Designing a nanobody against a RelE/ParE family toxin

The target is a type II toxin-antitoxin system RelE/ParE family toxin from Coriobacteriia: MSRQYRLQYLPLFWDDLEQAVFYVRDVLKNPAAAERLLDRTEEAILEHAKAPTIAQVHKTTRNRPLPYHWFAVGNYMVFYVVMGDVMEVRRFIYGARDLTKMLP

The starting binder is a nanobody, numbered sequentially along its chain: QVQLQESGGGLVQAGGSLRLSCAASERLSPFGKMGWFRQAPGREREFLAQIRWLTGTAYYAESVKDRTTISRDNAKNTVYLEMNNLNADDTGIYFCAASDSISRYAESDYDYWGQGTQVTVSS

A model of the two together, with the target as the first chain:
Amino acid sequence: MSRQYRLQYLPLFWDDLEQAVFYVRDVLKNPAAAERLLDRTEEAILEHAKAPTIAQVHKTTRNRPLPYHWFAVGNYMVFYVVMGDVMEVRRFIYGARDLTKMLP
Amino acid sequence: QVQLQESGGGLVQAGGSLRLSCAASERLSPFGKMGWFRQAPGREREFLAQIRWLTGTAYYAESVKDRTTISRDNAKNTVYLEMNNLNADDTGIYFCAASDSISRYAESDYDYWGQGTQVTVSS
């Protein structure tokens, strides 16, 4: 049976995504790249929602009841957890940052 | 479920303008979009305009782009449609629609629809 997962987005993901997109649009003065980042991020999330347990599990969370999975979109990492039939997207983090403090 | 409520319809004189509002009952997803459609008597439903919720980027149907503006107010979960220089061909029922990224391959790009608001252009 092809399993369908319901997507949820944490408010913190909304904040992360807004911050990244507005930085590209308003600080870097590149609205086309901001729109492309949104398109690529949505496309990647929808693709991973087809089989959300395949993506890498972040090693610092591997043994938690809800380990974090992740994948990259350009220089950003998308983090999510899987809860039954729900893929809950939690963070959108620029690559080189210290992830220990960002993944509670 | 997102519920959409249109307002601002009614009788408008030819050459005049309309300003429609559509309030969403809850916040859309970060990838959400809202759009406006209309249906004239005896005709198929017609796309007018779409706005991406997060960025405010808009798309317009070619036939109306020179006299139409779509905008949104994130704080109010509300999208607006302004159309100028109305004529009799603009008479119809105007529908608000919304989509978010949790929709699963619906036959249309929009998952939620309002009940519509009547706009009648008189000469």

All structures and effects described here are computed predictions, plausible but untested by experiment.

1. The first variant makes two changes in the binder's CDR3, S101R and I102L, and predicted binding is stronger. R101 leaves the target's E42 for L46. Where I102 had no steady contact, L102 rests against the target's L38 and E42 and hydrogen-bonds to E42 through its backbone. This new foothold may outweigh the contacts that the binder's R52 loses with L38 and the E35 backbone. The variant becomes the parent.

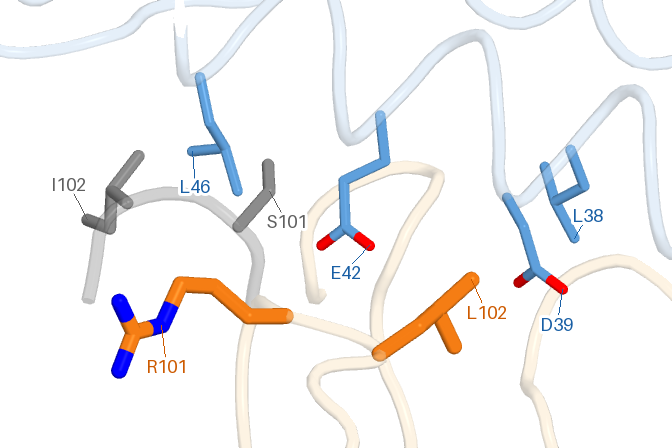
S101R and I102L near target L38, D39, E42 and L46, with the old binder laid onto the new pose, old side chains gray, new ones orange and target residues blue. In every panel, a dashed line is a polar contact in that particular model; only those that persist from model to model count as bonds in the text.

2. L28F and F31S, both in CDR1, are predicted to diminish binding sharply. L28 only grazes the target's W14, but F31 fills a largely hydrophobic patch formed by Y9, F13, L17, L38, T41, E42 and I45. The model cannot place this variant with confidence. Losing the ring is the likelier cause, and the parent stays.

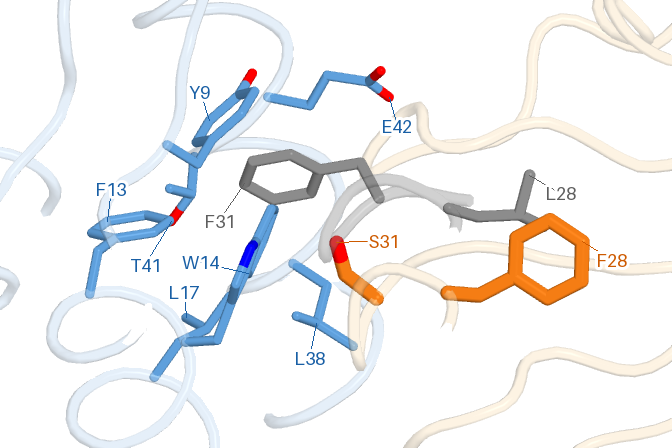
F31S and L28F, with target Y9, F13, W14, L17, L38, T41 and E42.

3. Pairing P30F in CDR1 with L54N in CDR2 is predicted to be strongly deleterious. In the parent, P30 lies against the target's Y9, F13 and W14, and L54 against W14, L17, E18, V21 and L38. No reliable pose emerges for the variant. Polar asparagine seems ill suited to that greasy surface, though either change could be responsible.

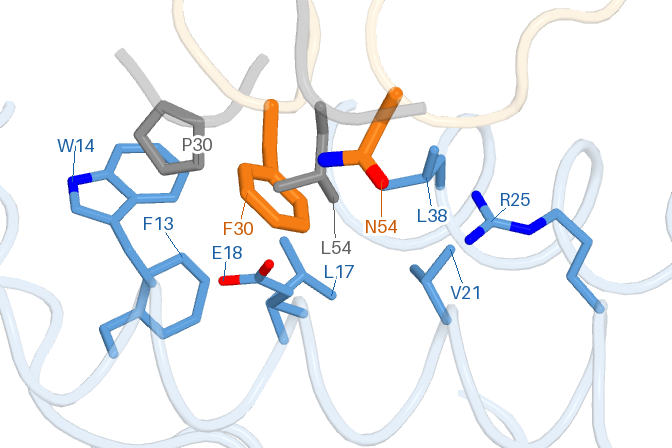
P30F and L54N, with target F13, W14, L17, E18, V21, R25 and L38.

4. With R27K and F31V in CDR1, predicted binding is far weaker. K27 loses arginine's contact with the target's W14. V31 touches only W14, abandoning the phenylalanine's patch, and the binder shifts. Valine is hydrophobic, but probably too short to do the ring's job.

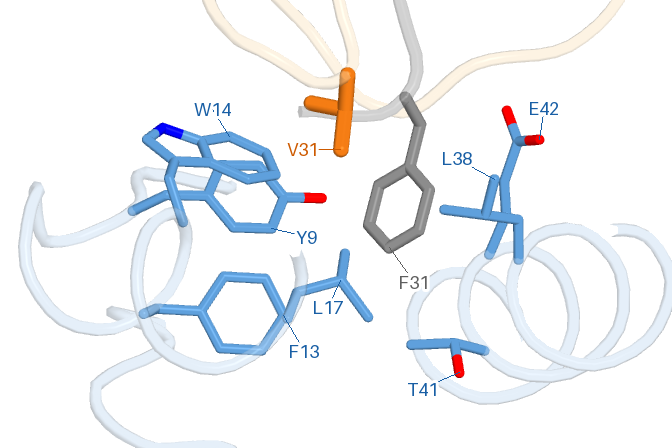
F31V, with target Y9, F13, W14, L17, L38, T41 and E42.

5. S29F in CDR1 and L102Y in CDR3 are together predicted to be neutral. F29 meets the target's Y9, as serine does. Y102 keeps the backbone hydrogen bond to E42 but gives up leucine's packing, while the binder's R52 regains L38 and the E35 backbone. Gains and losses may cancel, and the parent is kept.

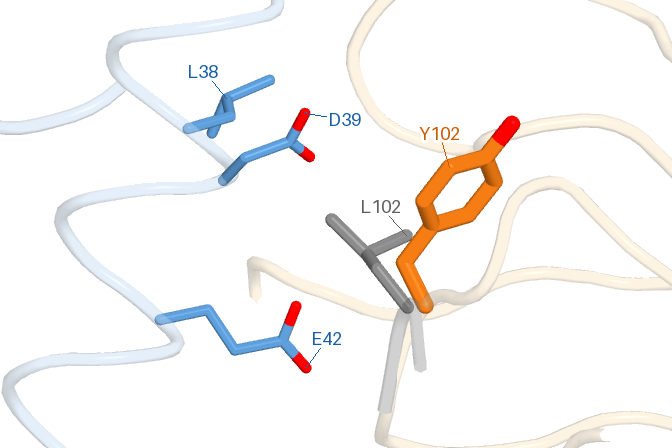
L102Y, with target L38, D39 and E42.

6. Next come F31I in CDR1 and T57R in CDR2, which are predicted to diminish binding greatly. I31 reaches the target's W14, L17 and L38 but misses the rest of the patch, and the pose shifts. R57 still touches E35 but loses threonine's hydrogen bond, and forms no salt bridge despite the opposite charges.

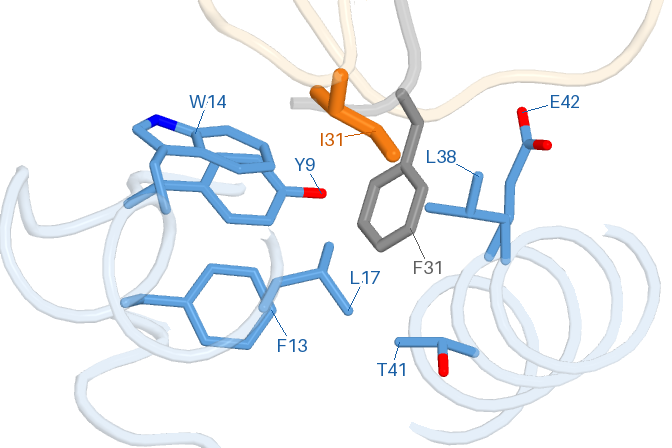
F31I, with target Y9, F13, W14, L17, L38, T41 and E42.

7. For F31Q in CDR1 with T55F in CDR2, predicted binding is much weaker. Glutamine puts a polar group in place of the ring, and F55 lacks the hydroxyl that T55 can offer the target's E35. Both are plausible liabilities, but the pose is too uncertain to show new contacts.

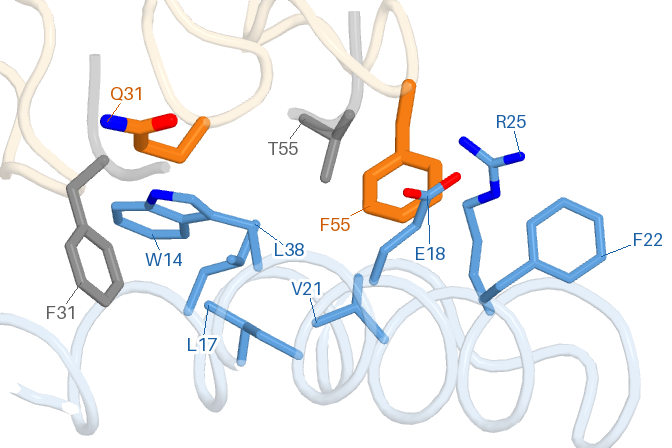
T55F and F31Q, with target W14, L17, E18, V21, F22, R25 and L38.

8. S29K in CDR1, with the reversion R101S in CDR3, is predicted to boost binding. Position 29 moves from the target's Y9 to W14, where lysine's long chain can lie against the ring. S101 trades arginine's contact with L46 for a hydrogen bond to E42. The binder's F31 gains W14 and its L54 gains F22, while R27 loses W14 and P30 loses Y9 and F13. Either change may drive the gain, and this is the new parent.

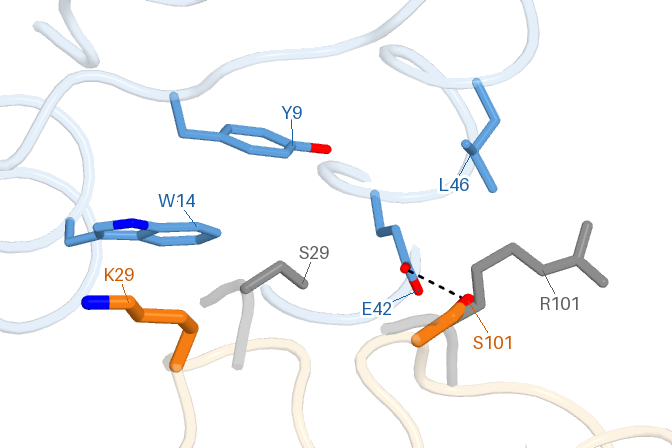
R101S and S29K, with target Y9, W14, E42 and L46.

9. The combination of R52K in CDR2 and R104G in CDR3 is predicted to be beneficial. K52 preserves the salt bridges to the target's E35 and D39 and also nestles against E35, so lysine seems to suit this acidic pair. Position 104 has no steady contact before or after, so any effect there is presumably indirect. Both changes are carried forward.

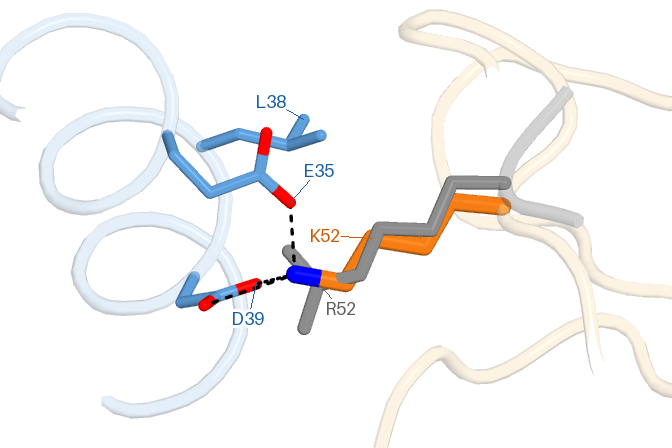
R52K, with target E35, L38 and D39.

10. With K29I in CDR1 and S101N in CDR3, predicted binding is weaker. I29 still meets the target's W14, but N101 only brushes E42 and L46, losing serine's hydrogen bond. The binder's K52 also loses its packing against E35. These losses may explain the decline, and the parent stands.

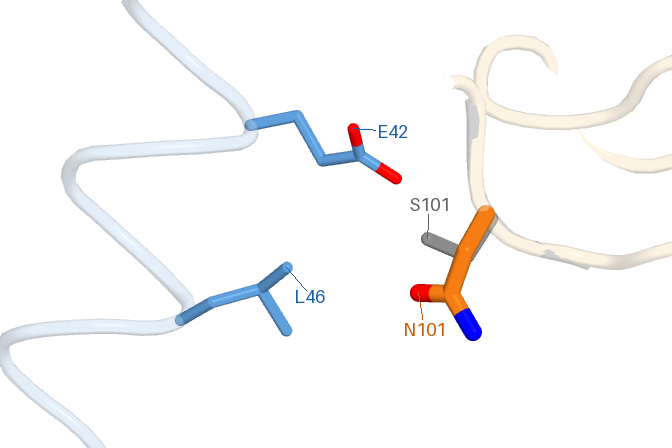
S101N, with target E42 and L46.

11. T55N in CDR2 and L102R in CDR3 are predicted to be severely deleterious. N55 keeps a hydrogen bond to the target's E35 but loses the packing. R102 retains leucine's contacts and forms salt bridges to E35 and D39, while the binder's K52 loses those very bridges. The arginine appears to displace an existing partner, so the extra charge may buy nothing.

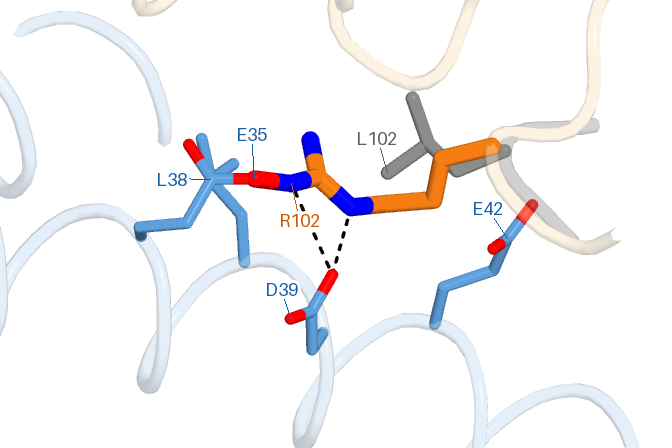
L102R, with target E35, L38, D39 and E42.

12. F31I in CDR1, now with S101A in CDR3, leaves predicted binding far weaker. Of the ring's target contacts, I31 keeps only W14, and A101 has no hydroxyl to bond with E42. Every replacement of F31 has accompanied a steep predicted loss, whatever the second change, which suggests that this patch needs the ring.

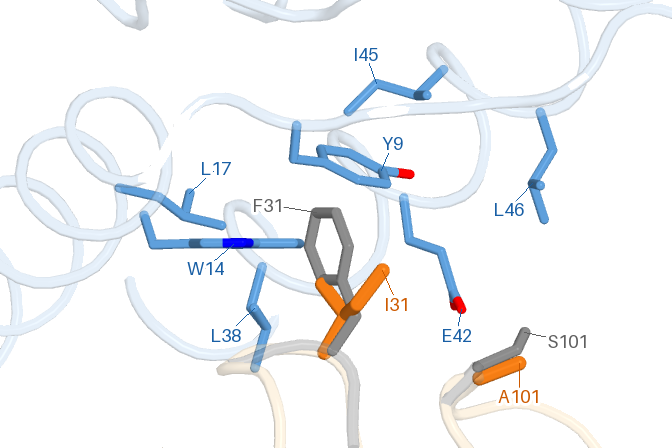
F31I and S101A, with target Y9, W14, L17, L38, E42, I45 and L46.

13. T57Y in CDR2 with L102K in CDR3 is predicted to diminish binding markedly. Y57 touches the target's E35 without threonine's hydrogen bond. K102 merely skims E42, losing both L38 and the backbone bond, and neighboring S101 loses its bond to E42 too. Again, a positive charge seems a poor substitute for this leucine.

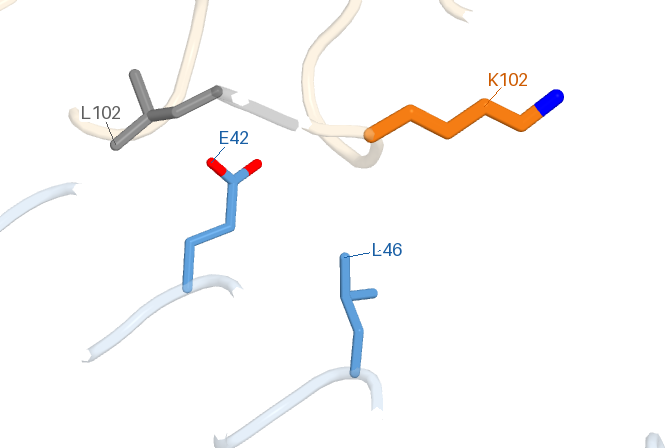
L102K near target E42 and L46, with the old binder laid onto the new pose.

14. P30F in CDR1 and T57S in CDR2 leave predicted binding about the same. F30 keeps the target's W14 and adds E18, while S57 loses its hydrogen bond and hardly reaches E35. The parent stays. Since F30 is tolerated here, L54N becomes the likelier culprit in variant 3, although that had a different parent.

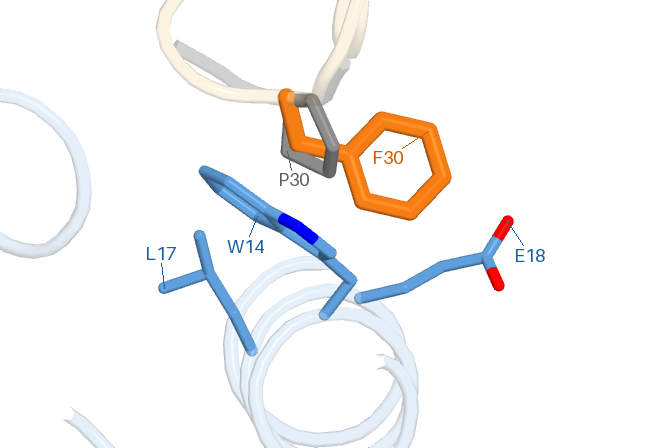
P30F, with target W14, L17 and E18.

15. T55E in CDR2 with D100H in CDR3 is predicted to be deleterious. Position 100 only grazes the target's E42 either way. E55 gains a backbone hydrogen bond to R25, but sets a negative charge beside E35, which loses its hydrogen bonds to binder positions 55 and 57. Repulsion is a likely cause, perhaps compounded by the binder's R72 nearing the target's R25.

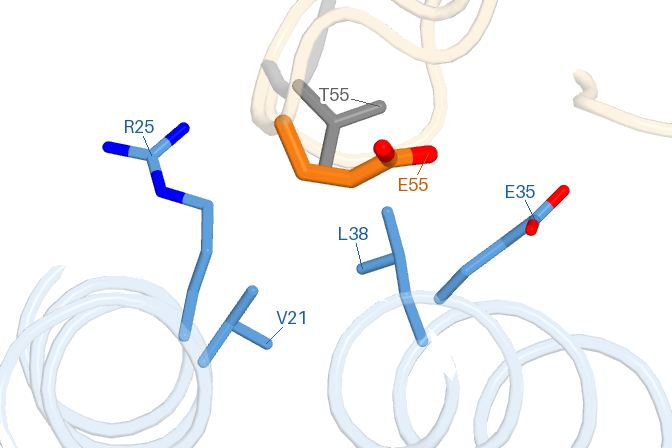
T55E, with target V21, R25, E35 and L38.

16. Predicted binding is weaker with S101N and L102V in CDR3. N101 touches the target's E42 but again makes no hydrogen bond. The shorter V102 holds on to E42 but no longer reaches L38, which the binder's L54 also loses. A new backbone bond from the binder's S103 to E42 apparently fails to compensate.

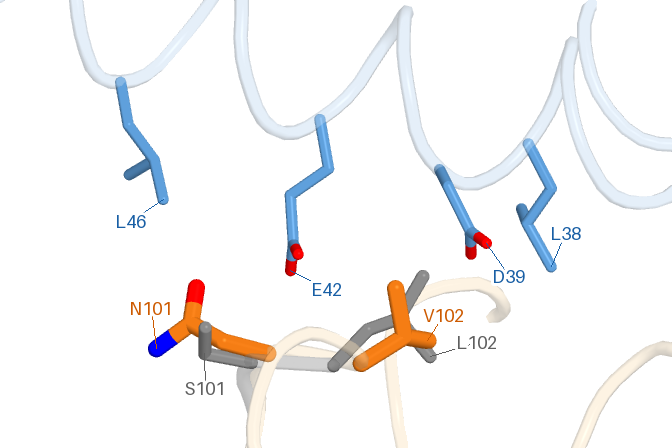
L102V and S101N, with target L38, D39, E42 and L46.

17. K29S in CDR1 and L102S in CDR3 are predicted to diminish binding substantially. S29 returns from the target's W14 to Y9, and CDR1 resumes its earlier contacts. S102 keeps the backbone bond to E42 and adds another hydrogen bond, but loses leucine's packing against L38 and E42. The polar gain seems not to cover the losses, though both changes may contribute.

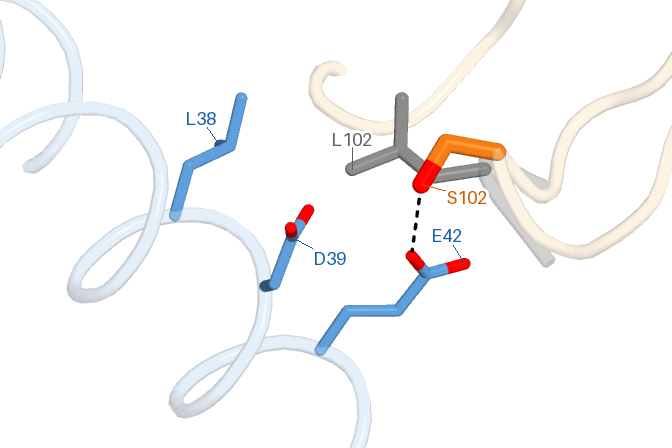
L102S, with target L38, D39 and E42.

The best design is variant 9, which differs from the start by S29K, R52K, I102L and R104G. Its interface is modelled with confidence, and its predicted binding is far stronger than the starting nanobody's.

Its sequence is: QVQLQESGGGLVQAGGSLRLSCAASERLKPFGKMGWFRQAPGREREFLAQIKWLTGTAYYAESVKDRTTISRDNAKNTVYLEMNNLNADDTGIYFCAASDSLSGYAESDYDYWGQGTQVTVSS

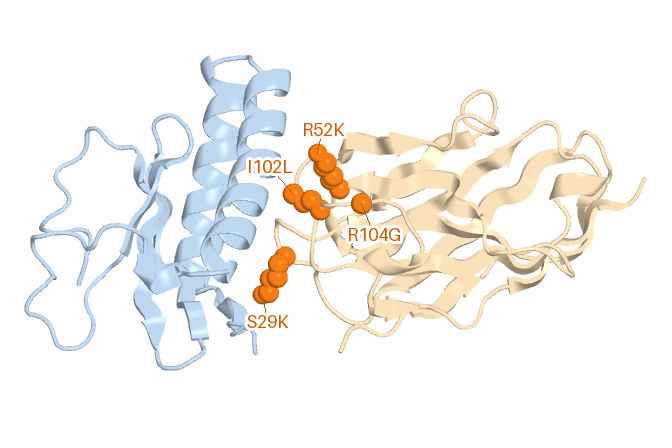
The final complex, with the target pale blue, the binder pale orange and side chains that differ from the start as orange spheres.

What does this target want from a binder? Because changes came in pairs, each preference is an inference. Above all, the predictions favor phenylalanine at binder position 31, filling the patch between the target's Y9 strand and its helices. They also favor hydrophobic L54 against the target's E18, V21, F22 and L38, and L102 against L38 and E42. Binder positions 29 and 30 cover W14 and appear more forgiving, with lysine and proline in the best design.

On the acidic side, the predictions favor a positive charge at binder position 52, preferably lysine, for the target's E35 and D39. Small hydroxyl side chains complete the interface, with the binder's T55 and T57 bonding to E35 and its S101 to E42, although T57 seems less essential.

The predictions argue against smaller or polar residues at binder position 31, asparagine at 54 or 101, an acid at 55, and short or positively charged side chains at 102.